Client: Which surface of the target, dihydrofolate reductase from Gammaproteobacteria, does this minibinder cover?

The target is MMISMIAAMAHDRVIGLDNQMPWHLPADLAHFKRVTLGKPVLMGRKTFESIGRPLPGRRNLVISRNPDYRADGVEVIDSVDAALALLAGSDVAELMVIGGGHLYGQLLPRADRLYLTRIDLAVEGDTRFPAFDEGDWSCIERESHQPDEKNPHSYCFETWQRR

The starting binder is MLIDELIEALRKLARRKNEEDSKEIFEAIRRLLKELLREYFKQGYSPEEVVEEVFDKVDKSSFSEREKIIIKNLILLWFLENDNYKDFLN

The predicted pose of the binder on its target:
Amino acid sequence: MMISMIAAMAHDRVIGLDNQMPWHLPADLAHFKRVTLGKPVLMGRKTFESIGRPLPGRRNLVISRNPDYRADGVEVIDSVDAALALLAGSDVAELMVIGGGHLYGQLLPRADRLYLTRIDLAVEGDTRFPAFDEGDWSCIERESHQPDEKNPHSYCFETWQRR
Amino acid sequence: MLIDELIEALRKLARRKNEEDSKEIFEAIRRLLKELLREYFKQGYSPEEVVEEVFDKVDKSSFSEREKIIIKNLILLWFLENDNYKDFLN
């Protein structure tokens, strides 16, 4: 099973402020759907609560240490290791880690692929994507975009594969 | 008006605290969006035109710039994730 992480980030790897994205970039939301659709997604509880519903067309796994936490349409699992063990007995080809920052940090050492959106924006945040040594990774796809009427920033979709 | 009710539900969501259970707020927003889409489709609006109308109303309402971002991202995420507007017509 390939472990992949998907994240959008501004300058300085900023991914969030108070559990929310501090930008509006519709092209990135469309990209997120395109990359994750049909694959299991793994997220922390706060990420799930910010979305407000299960993502359709995907198996939703939500990590919570609270044994009483329940949400319709998701599988609640108490740890990253338990989630990986559950999926190891299945035909899953690719697991998509969708956040937040703590979960990215836990899983970066095990990740095989990164789907990154680099947004040309300086913005304050309280959460960052973990630093990684680009020498350990190969950028296998890069797609650059200029701003348009609905997307007010330049952005680049990048796919990185662990060497 | 349905759009005004939607705006008030979105205001509650944008101003909620992390410790609050927001399940009921999300369900109210989902129901109001469904009703609003039905109403606007009867008037010949496309799904994109409905989203634009909601965004325009949000821009003209008393929201901070941060609240506008939160609200627009949620509406767009939910809209994109429904594959098409047909799920809101049934």

Consultant: It covers the target's loop from Leu17 to Leu25, the helix carrying Leu29 and Lys33, and the stretch from Glu49 to Arg58, mainly using its own fourth helix. All structures and effects on binding here are a model's plausible guesses, not measurements. Substitutions refer to the binder, and each mutant is compared with the best design so far, the reference.

Client: What does F26W/E81F/D83S do?

Consultant: It is predicted to weaken binding. Trp26 adds contact with target Ile51, but Phe81 and Ser83 give up salt bridges to target Arg58 and Lys33, respectively. The new packing probably cannot replace those charge pairs.

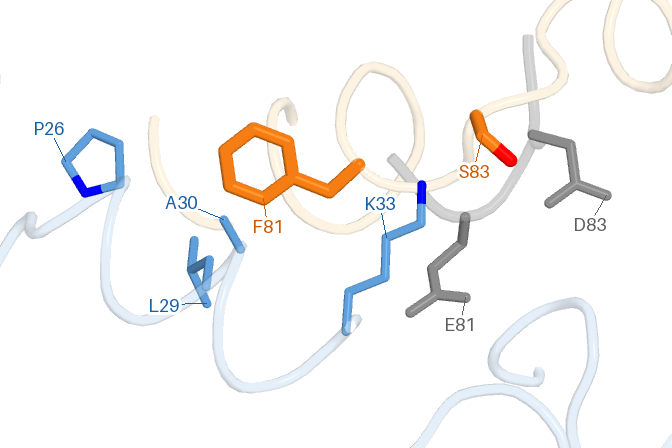
E81F and D83S near target Leu29 and Lys33, with the old binder overlaid on the new pose, old side chains gray, new ones orange and target residues blue. Dashes in these pictures mark polar contacts in a single prediction; the discussion ignores those that don't recur across predictions.

Client: And N73R/L80F/E81N?

Consultant: Predicted binding is much weaker, with no reliable placement. In the reference, Asn73 hydrogen-bonds to target His24 and the Trp23 backbone, Leu80 rests against target Leu29, and Glu81 pairs with target Arg58. Any of these could be disrupted.

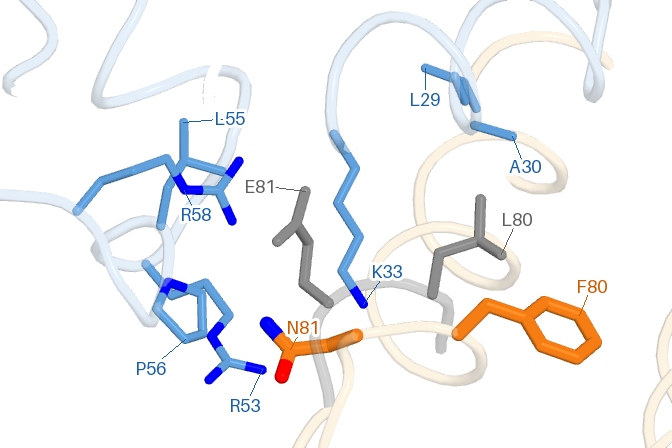
L80F and E81N overlaid on the reference pose, near target Leu29, Lys33 and Arg58.

Client: How about N18I/L74S/E81R?

Consultant: It is computed to be strongly unfavorable, and the pose is uncertain. Binder Asn18 and Leu74 had little target contact, so one suspect is Arg81, which could repel target Lys33 and Arg58.

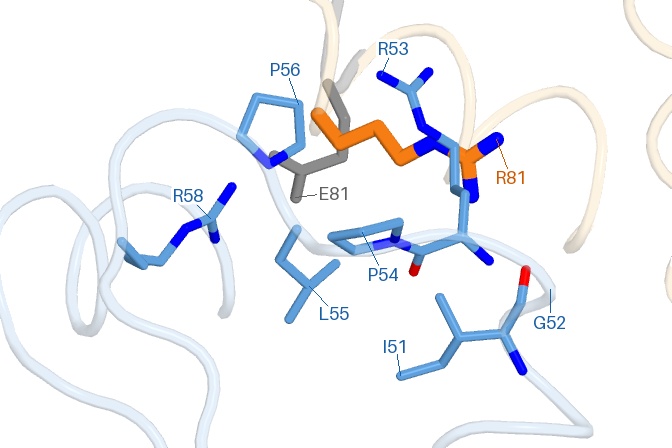
E81R overlaid on the reference pose, near target Arg53 and Arg58.

Client: What about F26Y/N73F/E81H?

Consultant: Predicted binding is far weaker, without a dependable structure. Tyr26 keeps a ring where Phe26 met target Gly52, but Phe73 cannot reproduce asparagine's hydrogen bonds, and His81 lacks glutamate's negative charge.

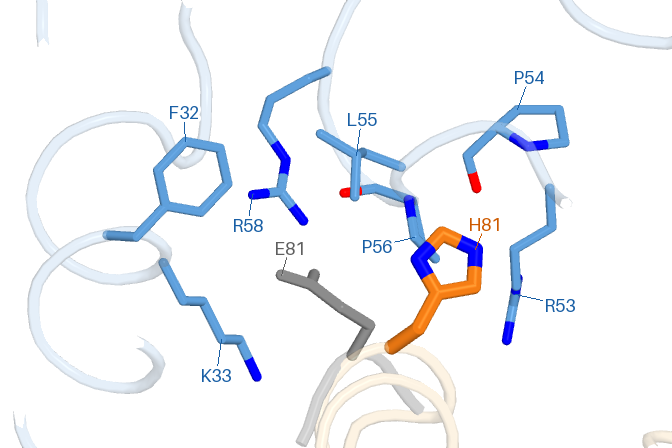
E81H overlaid on the reference pose, near target Lys33 and Arg58.

Client: And N18A/F26L/R66H?

Consultant: This is computed to be unfavorable. Leu26 only grazes target Gly52, and His66 loses arginine's hydrogen bond to the target's Leu17 backbone. Both replacements may lack the reach. Ala18 has no stable target contact.

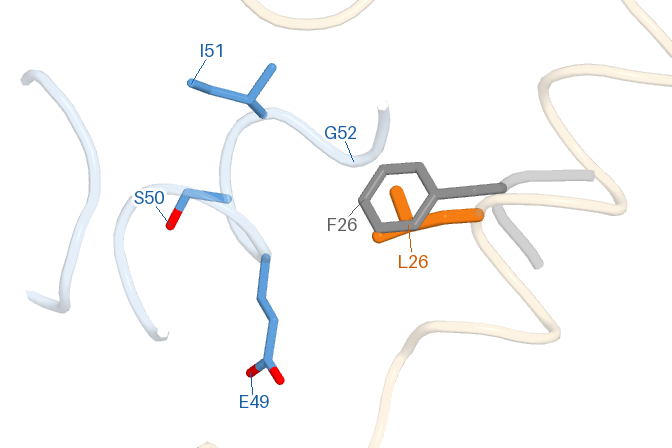
F26L near target Glu49 and Gly52.

Client: How does N18G/L76R/D83E fare?

Consultant: Predicted binding is weaker. Arg76 loses leucine's contact with target Pro26 and brings positive charge near target Lys150, while Glu83 drops the salt bridge to target Lys33. A new bridge from binder Glu48 to Lys150 apparently does not compensate.

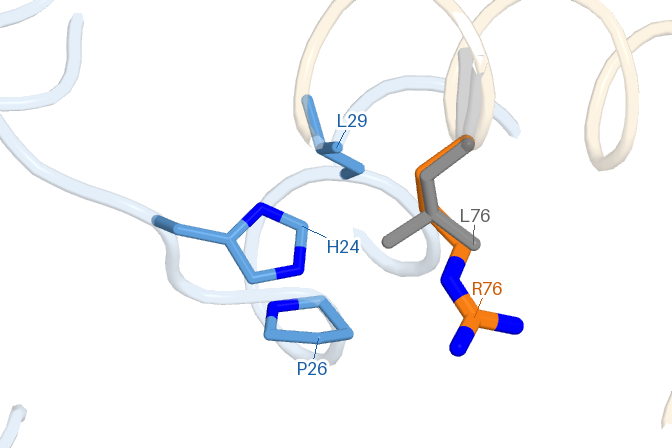
L76R near target His24, Pro26 and Leu29.

Client: What happens with F26E/K72L/L80I?

Consultant: It is predicted to weaken binding sharply, leaving the pose unresolved. The original residues lay against target Gly52, His24 and Leu29, respectively. Trading a ring for a charge, or changing leucine's branching, may spoil that fit.

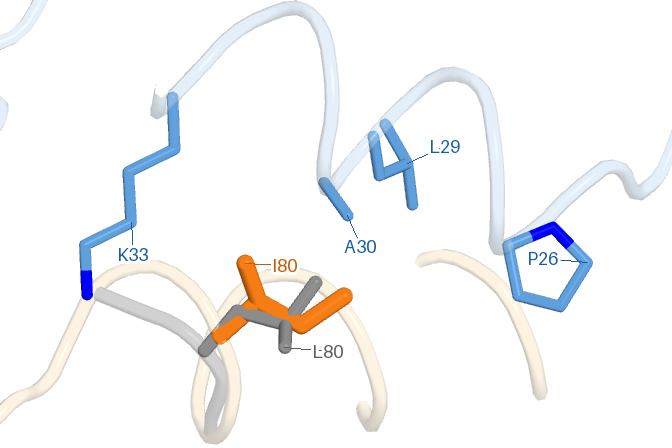
L80I near target Leu29, Ala30 and Lys33.

Client: And E19R/L76Q/D87N?

Consultant: It is predicted to strengthen binding and becomes the reference. Gln76 keeps leucine's contacts with target His24, Pro26 and Leu29, and binder Leu80 gains target Ala30. Arg19 brushes target Glu49, perhaps easing charge repulsion, while Asn87 has no lasting contact. No substitution can be credited alone.

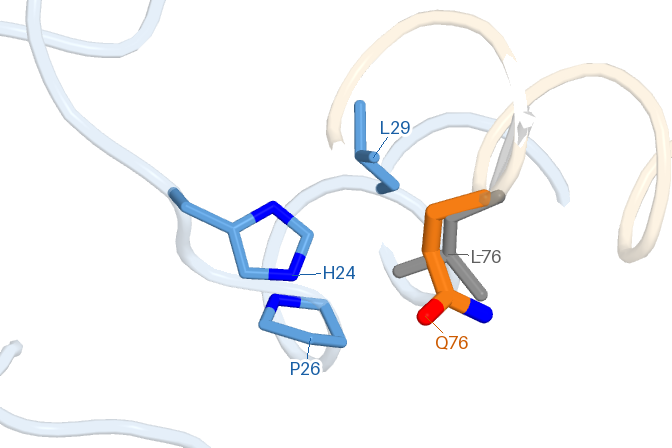
L76Q near target His24, Pro26 and Leu29.

Client: From there, what does L36I/L77F/W78R do?

Consultant: Predicted binding is much weaker. Phe77 extends beyond target Ile51 to Leu29, Phe32 and Leu55, but binder Phe26 and Leu80 lose packing, so its bulk may displace them. Arg78 replaces the ring that lay against target Arg53, and Ile36 stays off the interface.

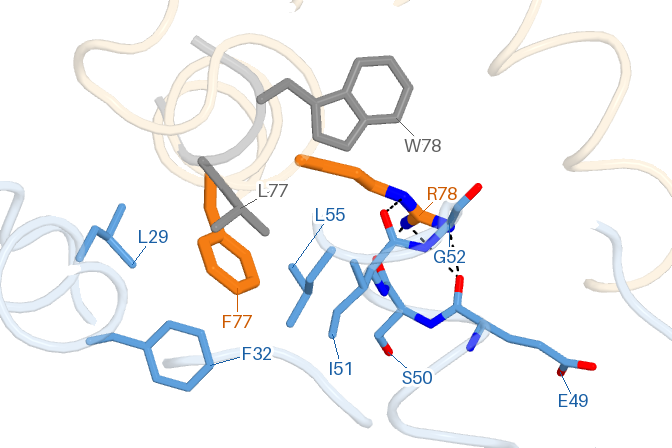
L77F and W78R near target Phe32, Ile51 and Gly52.

Client: What about R30F/W78R/E81Q?

Consultant: It is computed to be very unfavorable. Phe30 settles against target Arg53, but Arg78 puts a like charge beside that residue. Gln81 reduces the salt bridge with target Arg58 to hydrogen bonding. Both charge changes plausibly hurt.

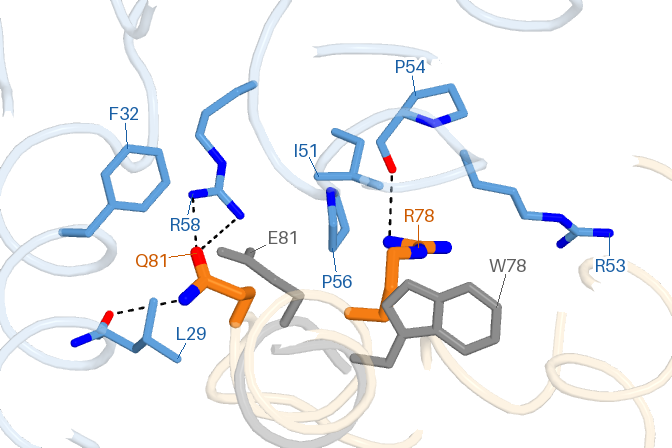
W78R and E81Q near target Arg53 and Arg58.

Client: And R16Y/N73Q/Q76E?

Consultant: This is predicted to weaken binding. The longer Gln73 still hydrogen-bonds to target His24 but swaps the target's Trp23 backbone for that of Leu25. Glu76 keeps its contacts, though a charge may suit nonpolar Pro26 and Leu29 poorly. Tyr16 loses a faint contact with target Glu49.

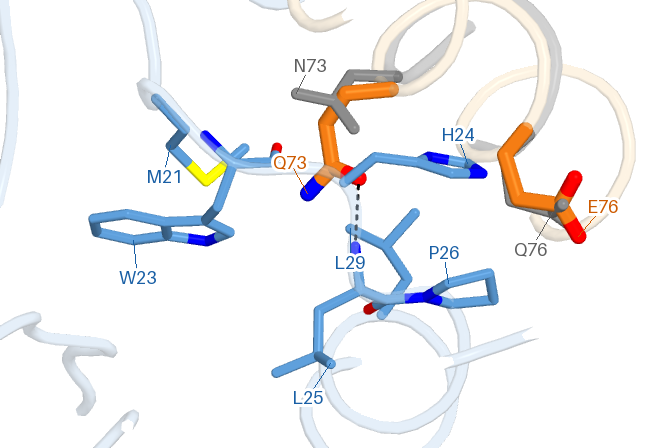
N73Q and Q76E near target Trp23, His24, Leu25 and Leu29.

Client: How about F26N/N73L/L77V?

Consultant: Predicted binding is far weaker, with no trustworthy pose. Leu73 cannot hydrogen-bond through its side chain, and the smaller Asn26 and Val77 may fall short of target Gly52 and Ile51.

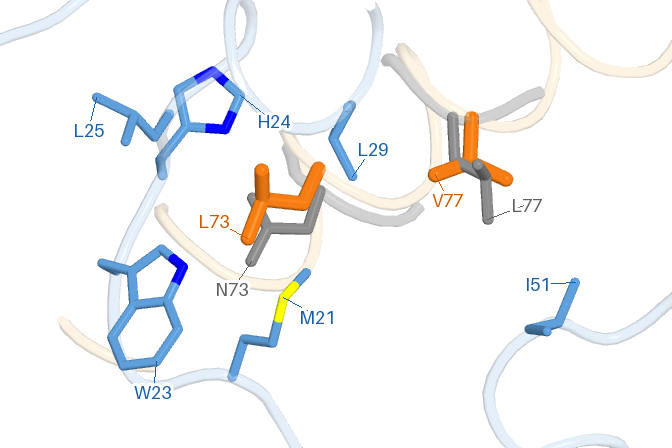
N73L and L77V overlaid on the reference pose, near target Trp23, His24 and Ile51.

Client: What does R16K/L74V/E81D do?

Consultant: It is computed to be strongly unfavorable. Lys16 and Val74 alter only marginal contacts. Asp81 forms salt bridges with target Arg53 and Arg58 but leaves Lys33 and Leu55, and binder Asp83 loses its bridge to Lys33. Glutamate's length may matter alongside its charge.

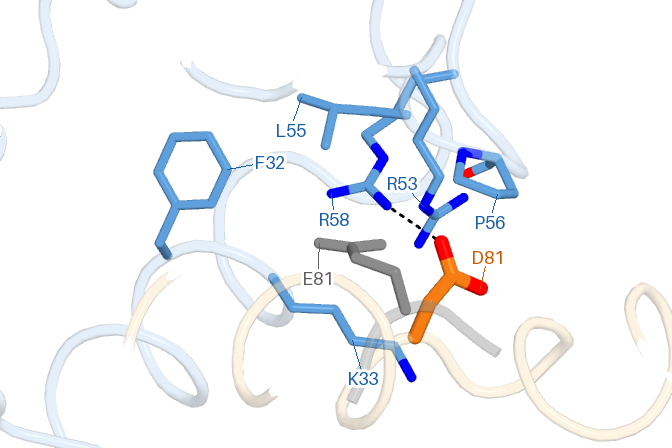
E81D near target Lys33, Arg53 and Arg58.

Client: And R19M/Q76E/E81S?

Consultant: Predicted binding is weaker. Met19 only skims the target, and Glu76 loses target Pro26. Ser81 keeps target Lys33 but gives up Leu55, Pro56 and Arg58, presumably because it is short and neutral.

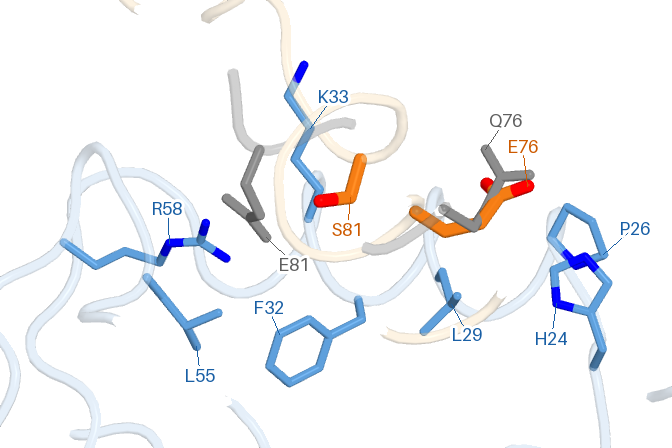
Q76E and E81S near target Pro26, Lys33 and Arg58.

Client: What about I69V/K72N/E81Y?

Consultant: It is predicted to weaken binding greatly, and its placement is doubtful. Val69 and Asn72 shorten side chains that met target Pro22, Trp23 and His24, while Tyr81 cannot form the salt bridge to target Arg58.

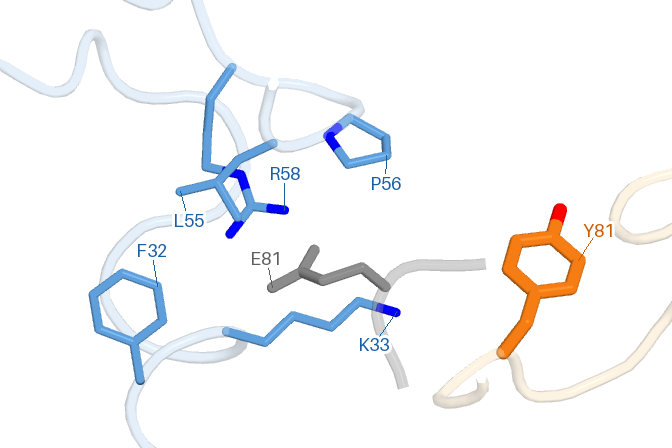
E81Y overlaid on the reference pose, near target Lys33 and Arg58.

Client: And K17Y/R30F/N82S?

Consultant: This is computed to be favorable and becomes the reference. Arg30 hardly reached target Arg53, whereas Phe30 lies against it and Gly52. Binder Trp78 leaves Gly52, and its hydrogen bond moves from target Ile51 to Arg53. Tyr17 and Ser82 make little or no contact. Phe30 may help by replacing a like charge with a flat surface, although it also appeared in the much less favorable mutant with W78R/E81Q.

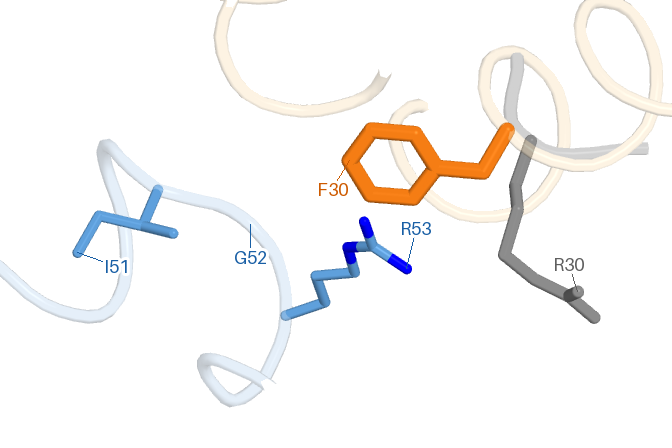
R30F near target Gly52 and Arg53.

Client: Which design is best overall?

Consultant: That one, carrying K17Y/E19R/R30F/L76Q/N82S/D87N. Its predicted binding is much stronger than the starting binder's, and its interface is modelled with confidence.

Its sequence is MLIDELIEALRKLARRYNREDSKEIFEAIFRLLKELLREYFKQGYSPEEVVEEVFDKVDKSSFSEREKIIIKNLIQLWFLESDNYKNFLN

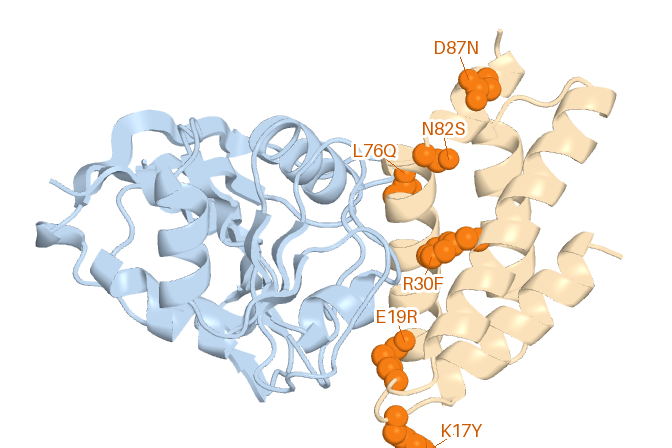
The final complex, with the target pale blue, the binder pale orange and side chains that differ from the start as orange spheres.

Client: What does this target want from a binder?

Consultant: The predictions favor a helix combining polar anchors with nonpolar packing, though the substitutions came in groups, so individual roles are inferred. Along the target's Leu17 to His24 loop, they favor Arg66 for reach and a salt bridge to Asp18, Ile69, Ile70 and Lys72 for packing, and compact Asn73 for hydrogen bonds to Trp23 and His24.

Against target Pro26, Leu29 and Ile51, they favor uncharged Gln76, Leu77 and Leu80. Over target Gly52 and Arg53, they favor aromatic Phe26, Phe30 and Trp78. Binder position 81 appears to need glutamate, both long and negative, to span target Lys33, Leu55 and Pro56 and pair with Arg58.

They disfavor replacing Asn73 or Glu81, even with close relatives, putting a charge at binder position 76, and bringing arginine near the target's basic residues. Extra contacts from a larger side chain need not improve predicted binding when established ones are lost.